# Editing a nanobody against PTS sugar transporter subunit IIB

The nanobody covers a mostly helical surface on PTS sugar transporter subunit IIB from Gammaproteobacteria. Two helical stretches and their adjoining loops place small hydrophobic side chains and glycines beside acidic and basic residues.

Target sequence: METRQLAVALLDALGGRHNLTRLRYCASRVRLALRDEALLDREKIARLGEIRALVAGAGGEHQLVLGPGKARPLYQQLVAAGGLERLVAEDR

Starting nanobody sequence: QLQLVESGGGLVQAGGSMRLSCAASGFINIGDVGWHRQAPGKQRELVAKIWLELTDYDDSVKGRFTISRDNTKNTVYLQMNSLKVEDTAVYYCAAQDMLERGLPPYWGQGTQVTVSS

Structure prediction before any mutation:
């Protein structure tokens, strides 16, 4: 699946673009927070083979575990596909 | 904007088969797609749904109906086999936008399926 298509499917599984309140990445993970946890569809995420795991972080954070070199491209496509530029500036 | 156009309905004898199509058009990222039906005097009920390759069916149609998707044509199908008179209904497709999950689903206009004995 192309990274843009993966980002769109992932936004759907996370409850849509308006459900994200925080979006970051590190070496192998995309880290995010949600407005409404009930909209998180864990079964949809499990069907996305590019996502190795969905793990809990501190403070209600969710972490998408990816393969090497995959986190930044996915982060960029999530921002672009979801129109989430407002989240990029909030956490320096 | 999402536009959904159902086709393929009509008259068929009991035991027969029919394939419904739901063509989506516009600039939309189609997420969940479901086929619903409404028989005379009954409430609309979900029959089958699909997201990517994940499918789910109402117990009344399991083993007889198959929902499928052609991503190259942005079209979802409902293959209906071993049709019964009780399958007579108006069939509607409904779709969610992947990016706008807080909104009601989009609905097609419906297609009549009539199963004669």
């Amino acid at each position: 699946m192309e990274t843009r298509q993966l980002a769109v499917a992932l936004l759907d599984a996370l409850g849509g673009r308006h459900n994200l309140t925080r979006l970051r990445y590190c070496a192998s993970r995309v880290r995010l927070a949600l407005r409404d946890e009930a909209l998180l569809d864990r079964e949809k995420i499990a069907r996305l083979g590019e996502i190795r795991a969905l793990v809990a972080g501190a403070g209600g954070e969710h972490q998408l575990v990816l393969g090497p070199g995959k986190a930044r491209p996915l982060y960029q496509q999530l921002v672009a596909a979801g129109g989430l530029e407002r989240l990029v500036a909030e956490d320096r | 904007q999402l536009q959904l156009v159902e086709s393929g309905g009509g008259l068929v004898q009991a035991g027969g088969s029919m394939r419904l199509s739901c063509a989506a058009s516009g600039f939309i990222n189609i997420g969940d797609v479901g086929w619903h039906r409404q028989a005379p005097g009954k409430q609309r009920e979900l029959v089958a749904k699909i997201w990517l390759e994940l499918t789910d069916y109402d117990d009344s149609v399991k083993g007889r109906f198959t929902i499928s998707r052609d991503n190259t044509k942005n079209t979802v199908y409902l293959q209906m086999n071993s049709l019964k008179v009780e399958d007579t209904a108006v069939y509607y497709c409904a779709a969610q936008d992947m990016l706008e999950r807080g909104l009601p689903p989009y609905w097609g206009q419906g297609t009549q399926v009539t199963v004669s004995s």

Every structure and binding outcome here comes from computation, with nothing measured. Residues are numbered sequentially along each chain, not by an antibody scheme. All edits are in the binder, and each design is built from and compared with the working design, the best so far.

## Design 1: p.Leu52Thr and p.Arg101Asn

Binder Leu52 in CDR2 grazes target Ala9 and Leu48. In CDR3, Arg101 forms a salt bridge with target Asp12, hydrogen-bonds to its backbone, and rests against Asp12, Gly15 and Gly16, near the positive Lys44. What happens with threonine at 52 and asparagine at 101?

Prediction: The design underperforms severely in silico, with no reliable binding pose, and is dropped. Losing arginine's contacts may contribute, but the two edits cannot be separated.

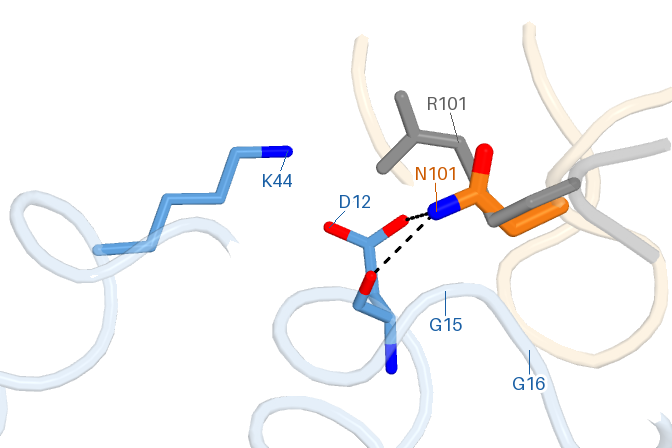
The p.Arg101Asn edit, with the old side chain gray, the new one orange, and target Asp12, Gly15, Gly16 and Lys44 blue. These views use one predicted model apiece and draw its polar contacts as dashes; the text counts only contacts that most of the models share.

## Design 2: p.Leu99Lys

Leu99 in CDR3 lies against target Leu11 and shares a backbone-to-backbone hydrogen bond with target Arg17. How does lysine fare here?

Prediction: It underperforms by a wide margin, so leucine stays. No convincing complex emerges, perhaps because lysine trades a hydrophobic contact for a positive charge near target Arg17.

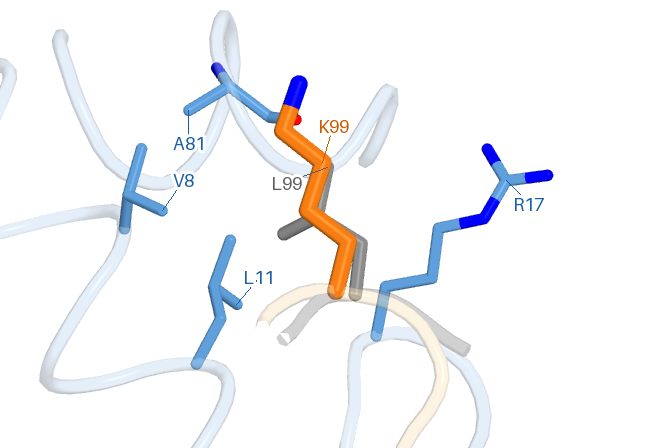
The p.Leu99Lys edit with target Val8, Leu11, Arg17 and Ala81.

## Design 3: p.Asn29Tyr

Asn29 in CDR1 touches target Val8 on the first helix. What does tyrosine do in its place?

Prediction: This version outperforms the start in silico and becomes the working design. Tyr29 meets target Gln5 as well as Val8, suggesting that its broad ring covers the helix better.

Contacts also shift elsewhere and may contribute. Binder Leu54 gains target Glu43 and Lys44, binder Leu99 exchanges target Leu11 and Arg17 for Val8, and binder Glu100 loses a hydrogen bond to target His18.

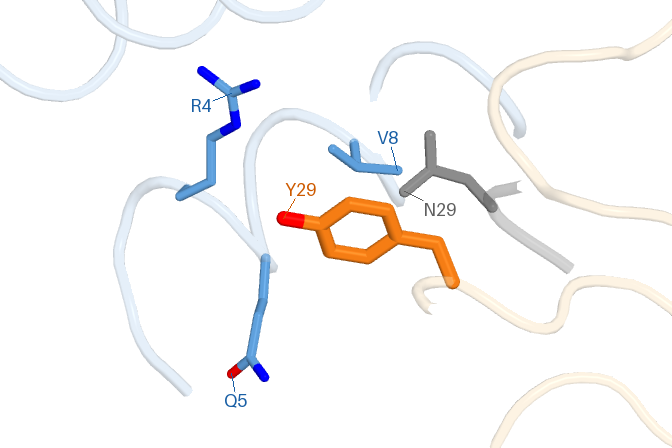
The p.Asn29Tyr edit with target Arg4, Gln5 and Val8.

## Design 4: p.Arg101Asp

Binder Arg101 retains its salt bridge and hydrogen bond with target Asp12 and leans on Gly15. What follows if aspartate reverses its charge?

Prediction: The edit underperforms heavily and is discarded, as the binder cannot be placed with confidence. Repulsion from target Asp12 probably replaces the former attraction.

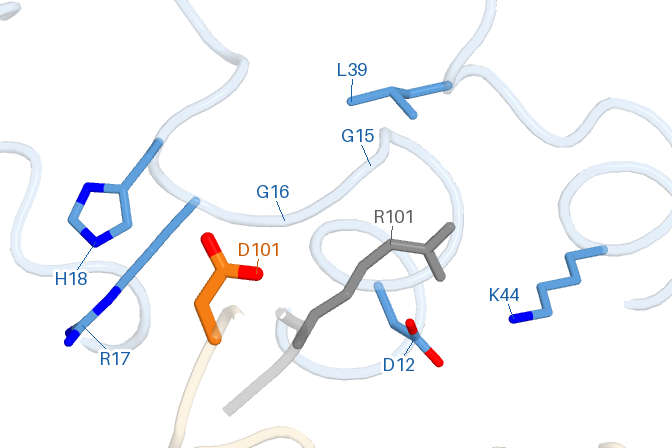
The p.Arg101Asp edit overlaid on the earlier pose, near target Asp12, Gly15, Gly16 and Lys44.

## Design 5: p.Trp51Met and p.Leu52Ile

Trp51 in CDR2 sits against target Ala9, Lys44 and Leu48 and hydrogen-bonds to Asp12. Binder Leu52 brushes target Met1 and Leu48. How do methionine and isoleucine compare?

Prediction: Together they greatly underperform the working design, which stands. No dependable pose is found. Methionine has neither tryptophan's flat ring nor its hydrogen-bond donor, a plausible cause, although isoleucine may also matter.

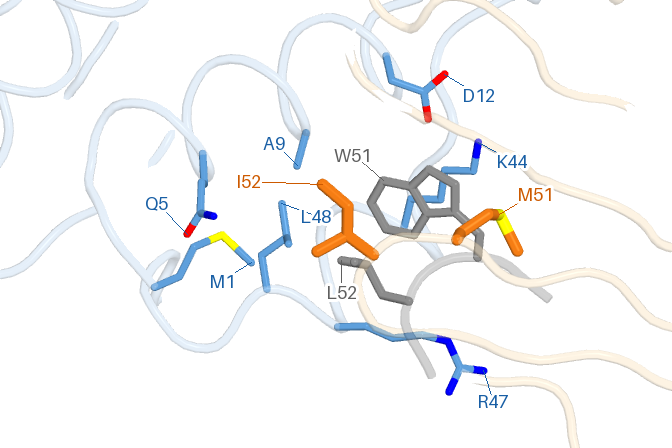
The p.Trp51Met and p.Leu52Ile edits with target Met1, Ala9, Asp12, Lys44 and Leu48.

## Design 6: p.Leu99Val and p.Arg101Leu

Binder Leu99 now contacts target Val8, while binder Arg101 pairs with target Asp12. What comes of valine at 99 and leucine at 101?

Prediction: The pair underperforms sharply in silico, leaves the pose uncertain and is set aside. Leucine's side chain cannot hydrogen-bond to target Asp12, and the shorter valine may not reach Val8. Either could be responsible.

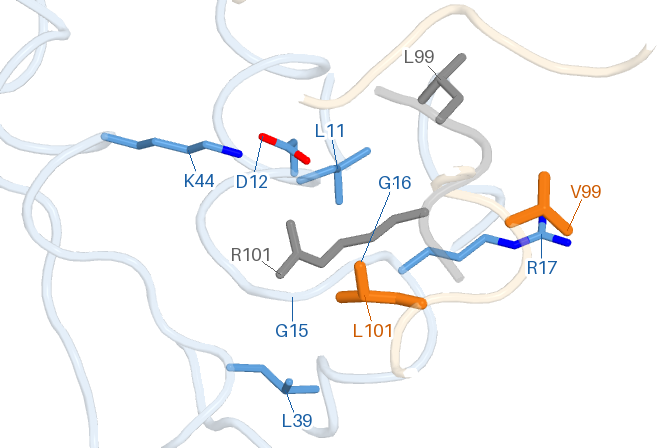
The p.Leu99Val and p.Arg101Leu edits with target Leu11, Asp12, Gly15, Gly16 and Arg17.

## Design 7: p.Trp51Ile and p.Arg101Leu

Binder Trp51 and Arg101 both hydrogen-bond to target Asp12, and the tryptophan also covers target Ala9, Lys44 and Leu48. What if they become isoleucine and leucine?

Prediction: This design falls far behind, without a trustworthy pose, and neither edit is kept. Target Asp12 would face two nonpolar side chains in place of polar partners, which is probably costly, though each edit's share is unknown.

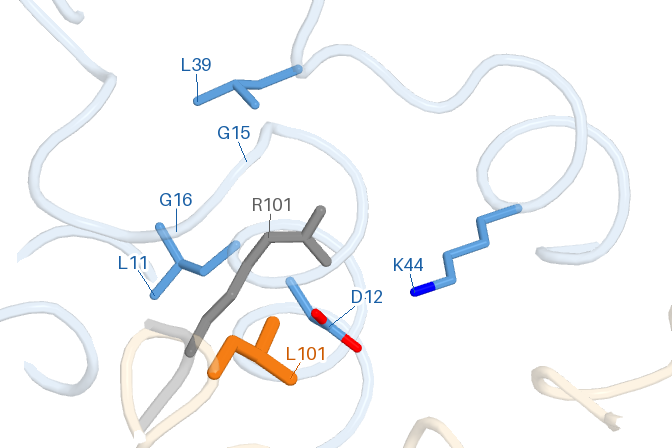
The p.Arg101Leu edit overlaid on the earlier pose, near target Asp12, Gly15, Gly16 and Lys44.

## Design 8: p.Thr55Pro and p.Met98Lys

Thr55 in CDR2 has no consistent target contact, whereas Met98 in CDR3 lies across target Val8, Ala9 and Asp12. How do proline at 55 and lysine at 98 perform?

Prediction: They underperform drastically, yielding no credible complex, so the working design is unchanged. Lysine may bury a charge against hydrophobic surface, or proline may distort CDR2.

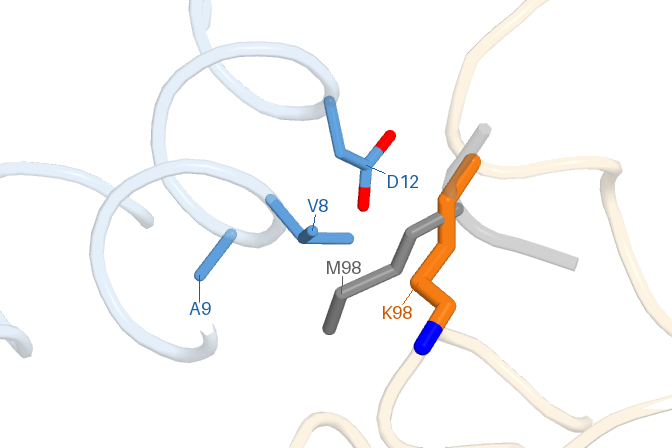
The p.Met98Lys edit with target Val8, Ala9 and Asp12.

## Design 9: p.Glu53Gly

Glu53 in CDR2 makes only glancing contact with target Arg47. What is the effect of removing its side chain?

Prediction: The design roughly matches the working design in silico and is not adopted. Gly53 still skims target Arg47, suggesting that the glutamate adds little despite the opposite charges.

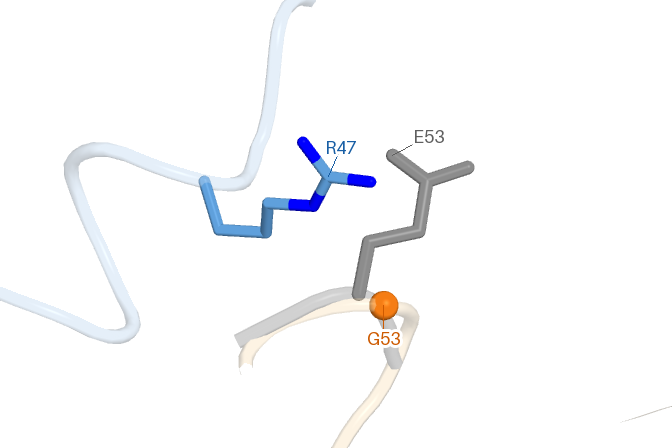
The p.Glu53Gly edit with target Arg47.

## Design 10: p.Leu54Thr

Leu54 in CDR2 rests against target Glu43, Lys44 and Arg47. How does the smaller, more polar threonine fare among these charged residues?

Prediction: Threonine underperforms, and leucine is retained. Of the three target contacts, Thr54 keeps only Arg47. Long charged side chains have nonpolar stems, which leucine probably covers better.

Elsewhere, binder Tyr29 loses target Gln5, binder Leu99 returns from target Val8 to Leu11 and Arg17, and binder Arg101 adds packing against target Asp12.

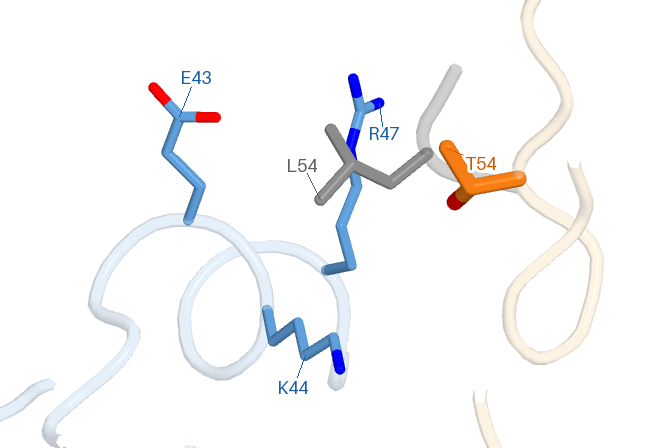
The p.Leu54Thr edit with target Glu43, Lys44 and Arg47.

## Design 11: p.Glu53Gly and p.Arg101Thr

Binder Glu53 brushes target Arg47, and binder Arg101 touches target Gly15 while holding Asp12 through a salt bridge and a hydrogen bond. What results from glycine at 53 with threonine at 101?

Prediction: The combination outperforms in silico, and both edits enter the working design. Gly53 stays marginal, while Thr101 hydrogen-bonds to target Asp12 and fits against Gly15 and Gly16.

Since p.Glu53Gly alone changes little, threonine is the likely source of the gain, though the edits may cooperate. Its compact side chain may suit the glycine loop while keeping a polar partner for Asp12 and removing a positive charge near target Lys44.

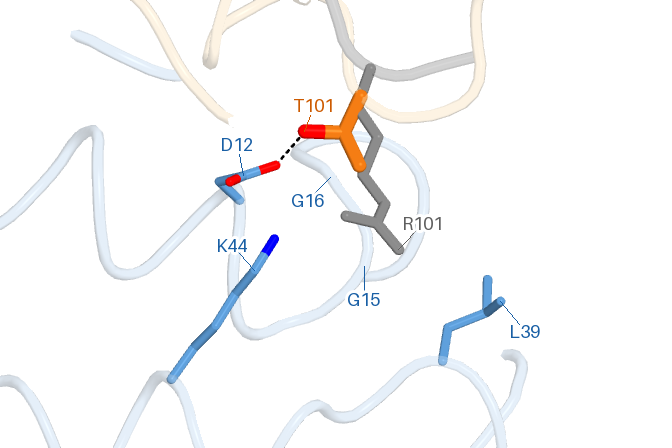
The p.Arg101Thr edit with target Asp12, Gly15, Gly16, Leu39 and Lys44.

## Design 12: p.Asp56Ser and p.Gln96Ser

Neither Asp56 in CDR2 nor Gln96 in CDR3 touches the target consistently. What happens when both become serine?

Prediction: The result outperforms the working design and replaces it. Neither serine makes a lasting target contact, so the contacts do not explain the gain, and neither edit can be credited alone.

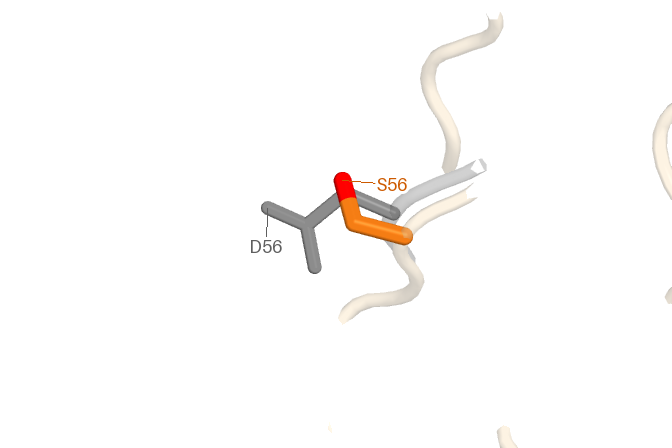
The p.Asp56Ser edit, with no target residue near enough to show.

## Design 13: p.Asp32Ile

Asp32 in CDR1 forms a salt bridge with target Lys44 but also lies near the negative target Asp12. How does uncharged isoleucine change the balance?

Prediction: It underperforms severely in silico, with no reliable pose, and aspartate stays. The salt bridge may be worth more than the nearby repulsion costs, or isoleucine may fit poorly between charged groups.

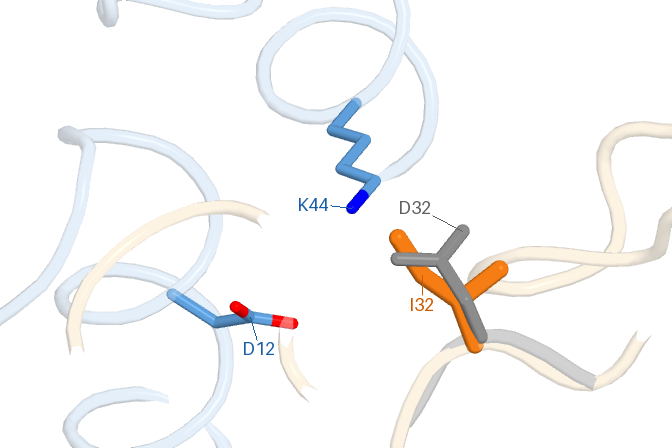
The p.Asp32Ile edit overlaid on the earlier pose, near target Asp12 and Lys44.

## Design 14: p.Tyr29Arg and p.Gly53Pro

Binder Tyr29 covers target Gln5 and Val8, and binder Gly53 just reaches target Arg47. What do arginine at 29 and proline at 53 bring?

Prediction: The design underperforms by a large margin and is dropped, its placement unresolved. Arginine may cover the helix less well than a ring, and proline may force an unsuitable turn in CDR2. Neither effect is isolated.

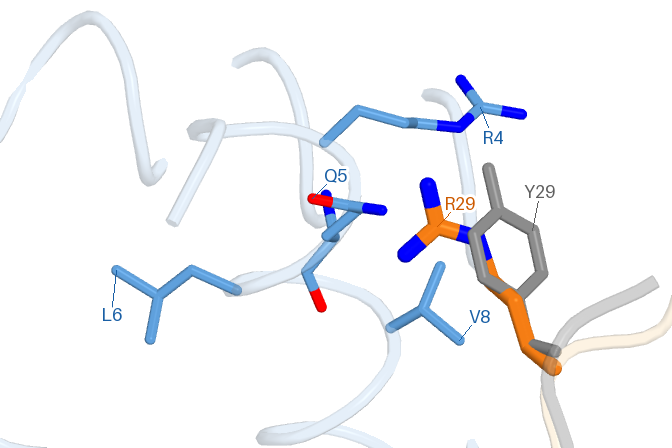
The p.Tyr29Arg edit overlaid on the earlier pose, near target Arg4, Gln5, Leu6 and Val8.

## Design 15: p.Met98Val and p.Leu99Lys

Binder Met98 spans target Val8, Ala9 and Asp12, with binder Leu99 also on Val8. How does the design respond to valine at 98 and lysine at 99?

Prediction: It underperforms heavily, gives no convincing complex and is not kept. Lysine at 99 is damaging alone in Design 2 and may suffice here, leaving valine's effect unknown.

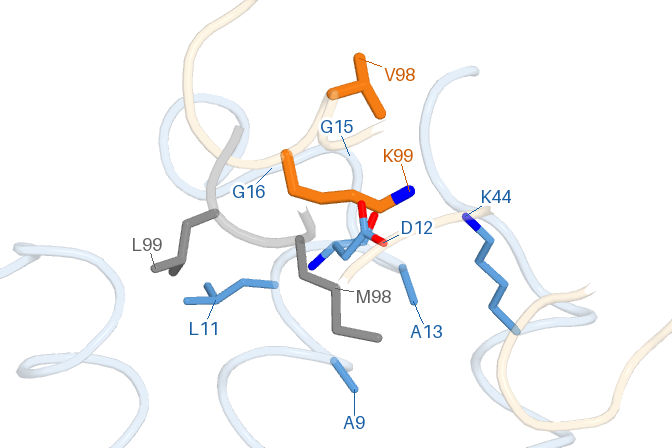
The p.Met98Val and p.Leu99Lys edits overlaid on the earlier pose, near target Ala9, Leu11, Asp12 and Ala13.

## Design 16: p.Gly53Ser and p.Leu54Pro

Binder Gly53 grazes target Arg47, and binder Leu54 lies along target Glu43, Lys44 and Arg47. What if they become serine and proline?

Prediction: The pair greatly underperforms in silico, with no dependable pose, and the working design stands. Proline could both remove leucine's packing and constrain the loop, although serine may contribute.

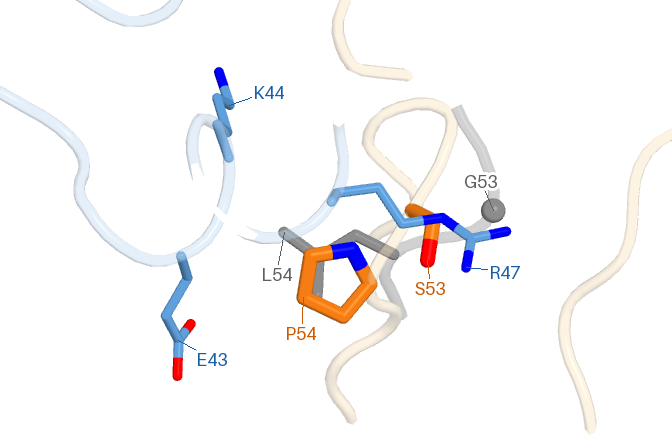
The p.Gly53Ser and p.Leu54Pro edits overlaid on the earlier pose, near target Glu43, Lys44 and Arg47.

## Design 17: p.Met98Ile and p.Thr101His

Binder Met98 contacts target Val8, Ala9 and Asp12. Binder Thr101 hydrogen-bonds to target Asp12 and nestles against it, Gly15 and Gly16. How do isoleucine at 98 and histidine at 101 fare?

Prediction: They underperform drastically and are discarded, with the pose again uncertain. Branched isoleucine may follow the helix less readily than flexible methionine, or histidine's ring may fit the glycine loop poorly.

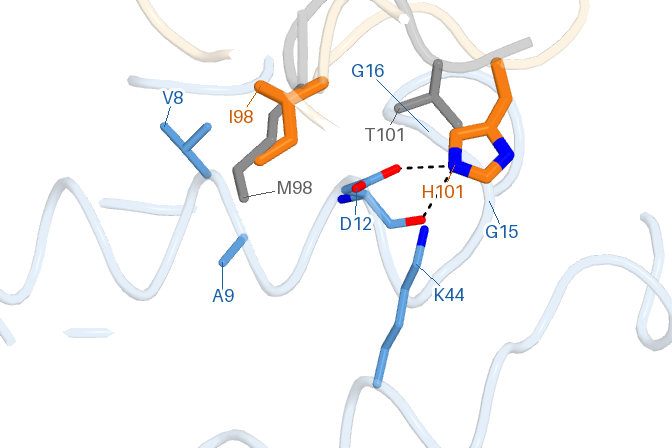
The p.Met98Ile and p.Thr101His edits with target Val8, Ala9, Asp12, Gly15 and Gly16.

## The final design

Design 12 is the best overall, carrying p.Asn29Tyr, p.Glu53Gly, p.Asp56Ser, p.Gln96Ser and p.Arg101Thr. It far outperforms the start in silico, and its interface is confidently modelled.

Final nanobody sequence: QLQLVESGGGLVQAGGSMRLSCAASGFIYIGDVGWHRQAPGKQRELVAKIWLGLTSYDDSVKGRFTISRDNTKNTVYLQMNSLKVEDTAVYYCAASDMLETGLPPYWGQGTQVTVSS

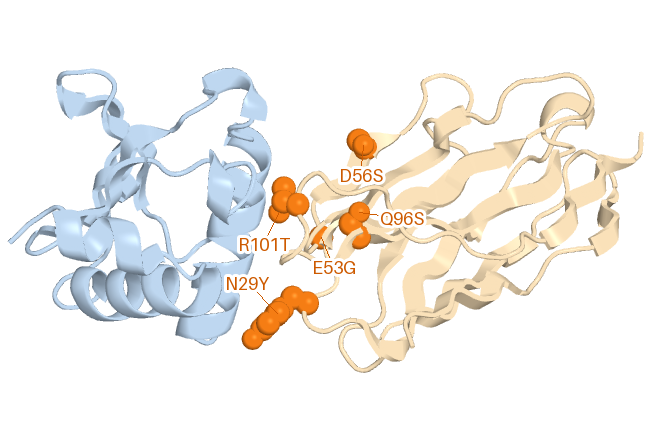
The whole final complex, with the target pale blue, the binder pale orange and side chains that differ from the start as orange spheres.

## What this target wants from a binder

Around target Asp12, the predictions favor neutral hydrogen-bond donors that also pack closely. Binder Trp51 supplies a large ring over target Ala9, Lys44 and Leu48, and binder Thr101 supplies a small polar side chain beside target Gly15 and Gly16.

Around target Val8, they favor an aromatic residue at binder position 29, methionine at 98 and leucine at 99. On the other helix, they favor binder Asp32 paired with target Lys44, and binder Leu54 along target Glu43, Lys44 and Arg47. Binder Leu52 adds a backbone hydrogen bond to that arginine. Binder position 53 accepts glutamate or glycine, and serines at 56 and 96 help as a pair for reasons that remain unclear.

The clearest things to avoid in the binder, each predicted from a single edit, are aspartate at 101, lysine at 99, isoleucine at 32 and, less severely, threonine at 54. Replacing Trp51 or Met98, or putting proline in CDR2, also looks unfavorable in silico, although that evidence comes only from paired edits.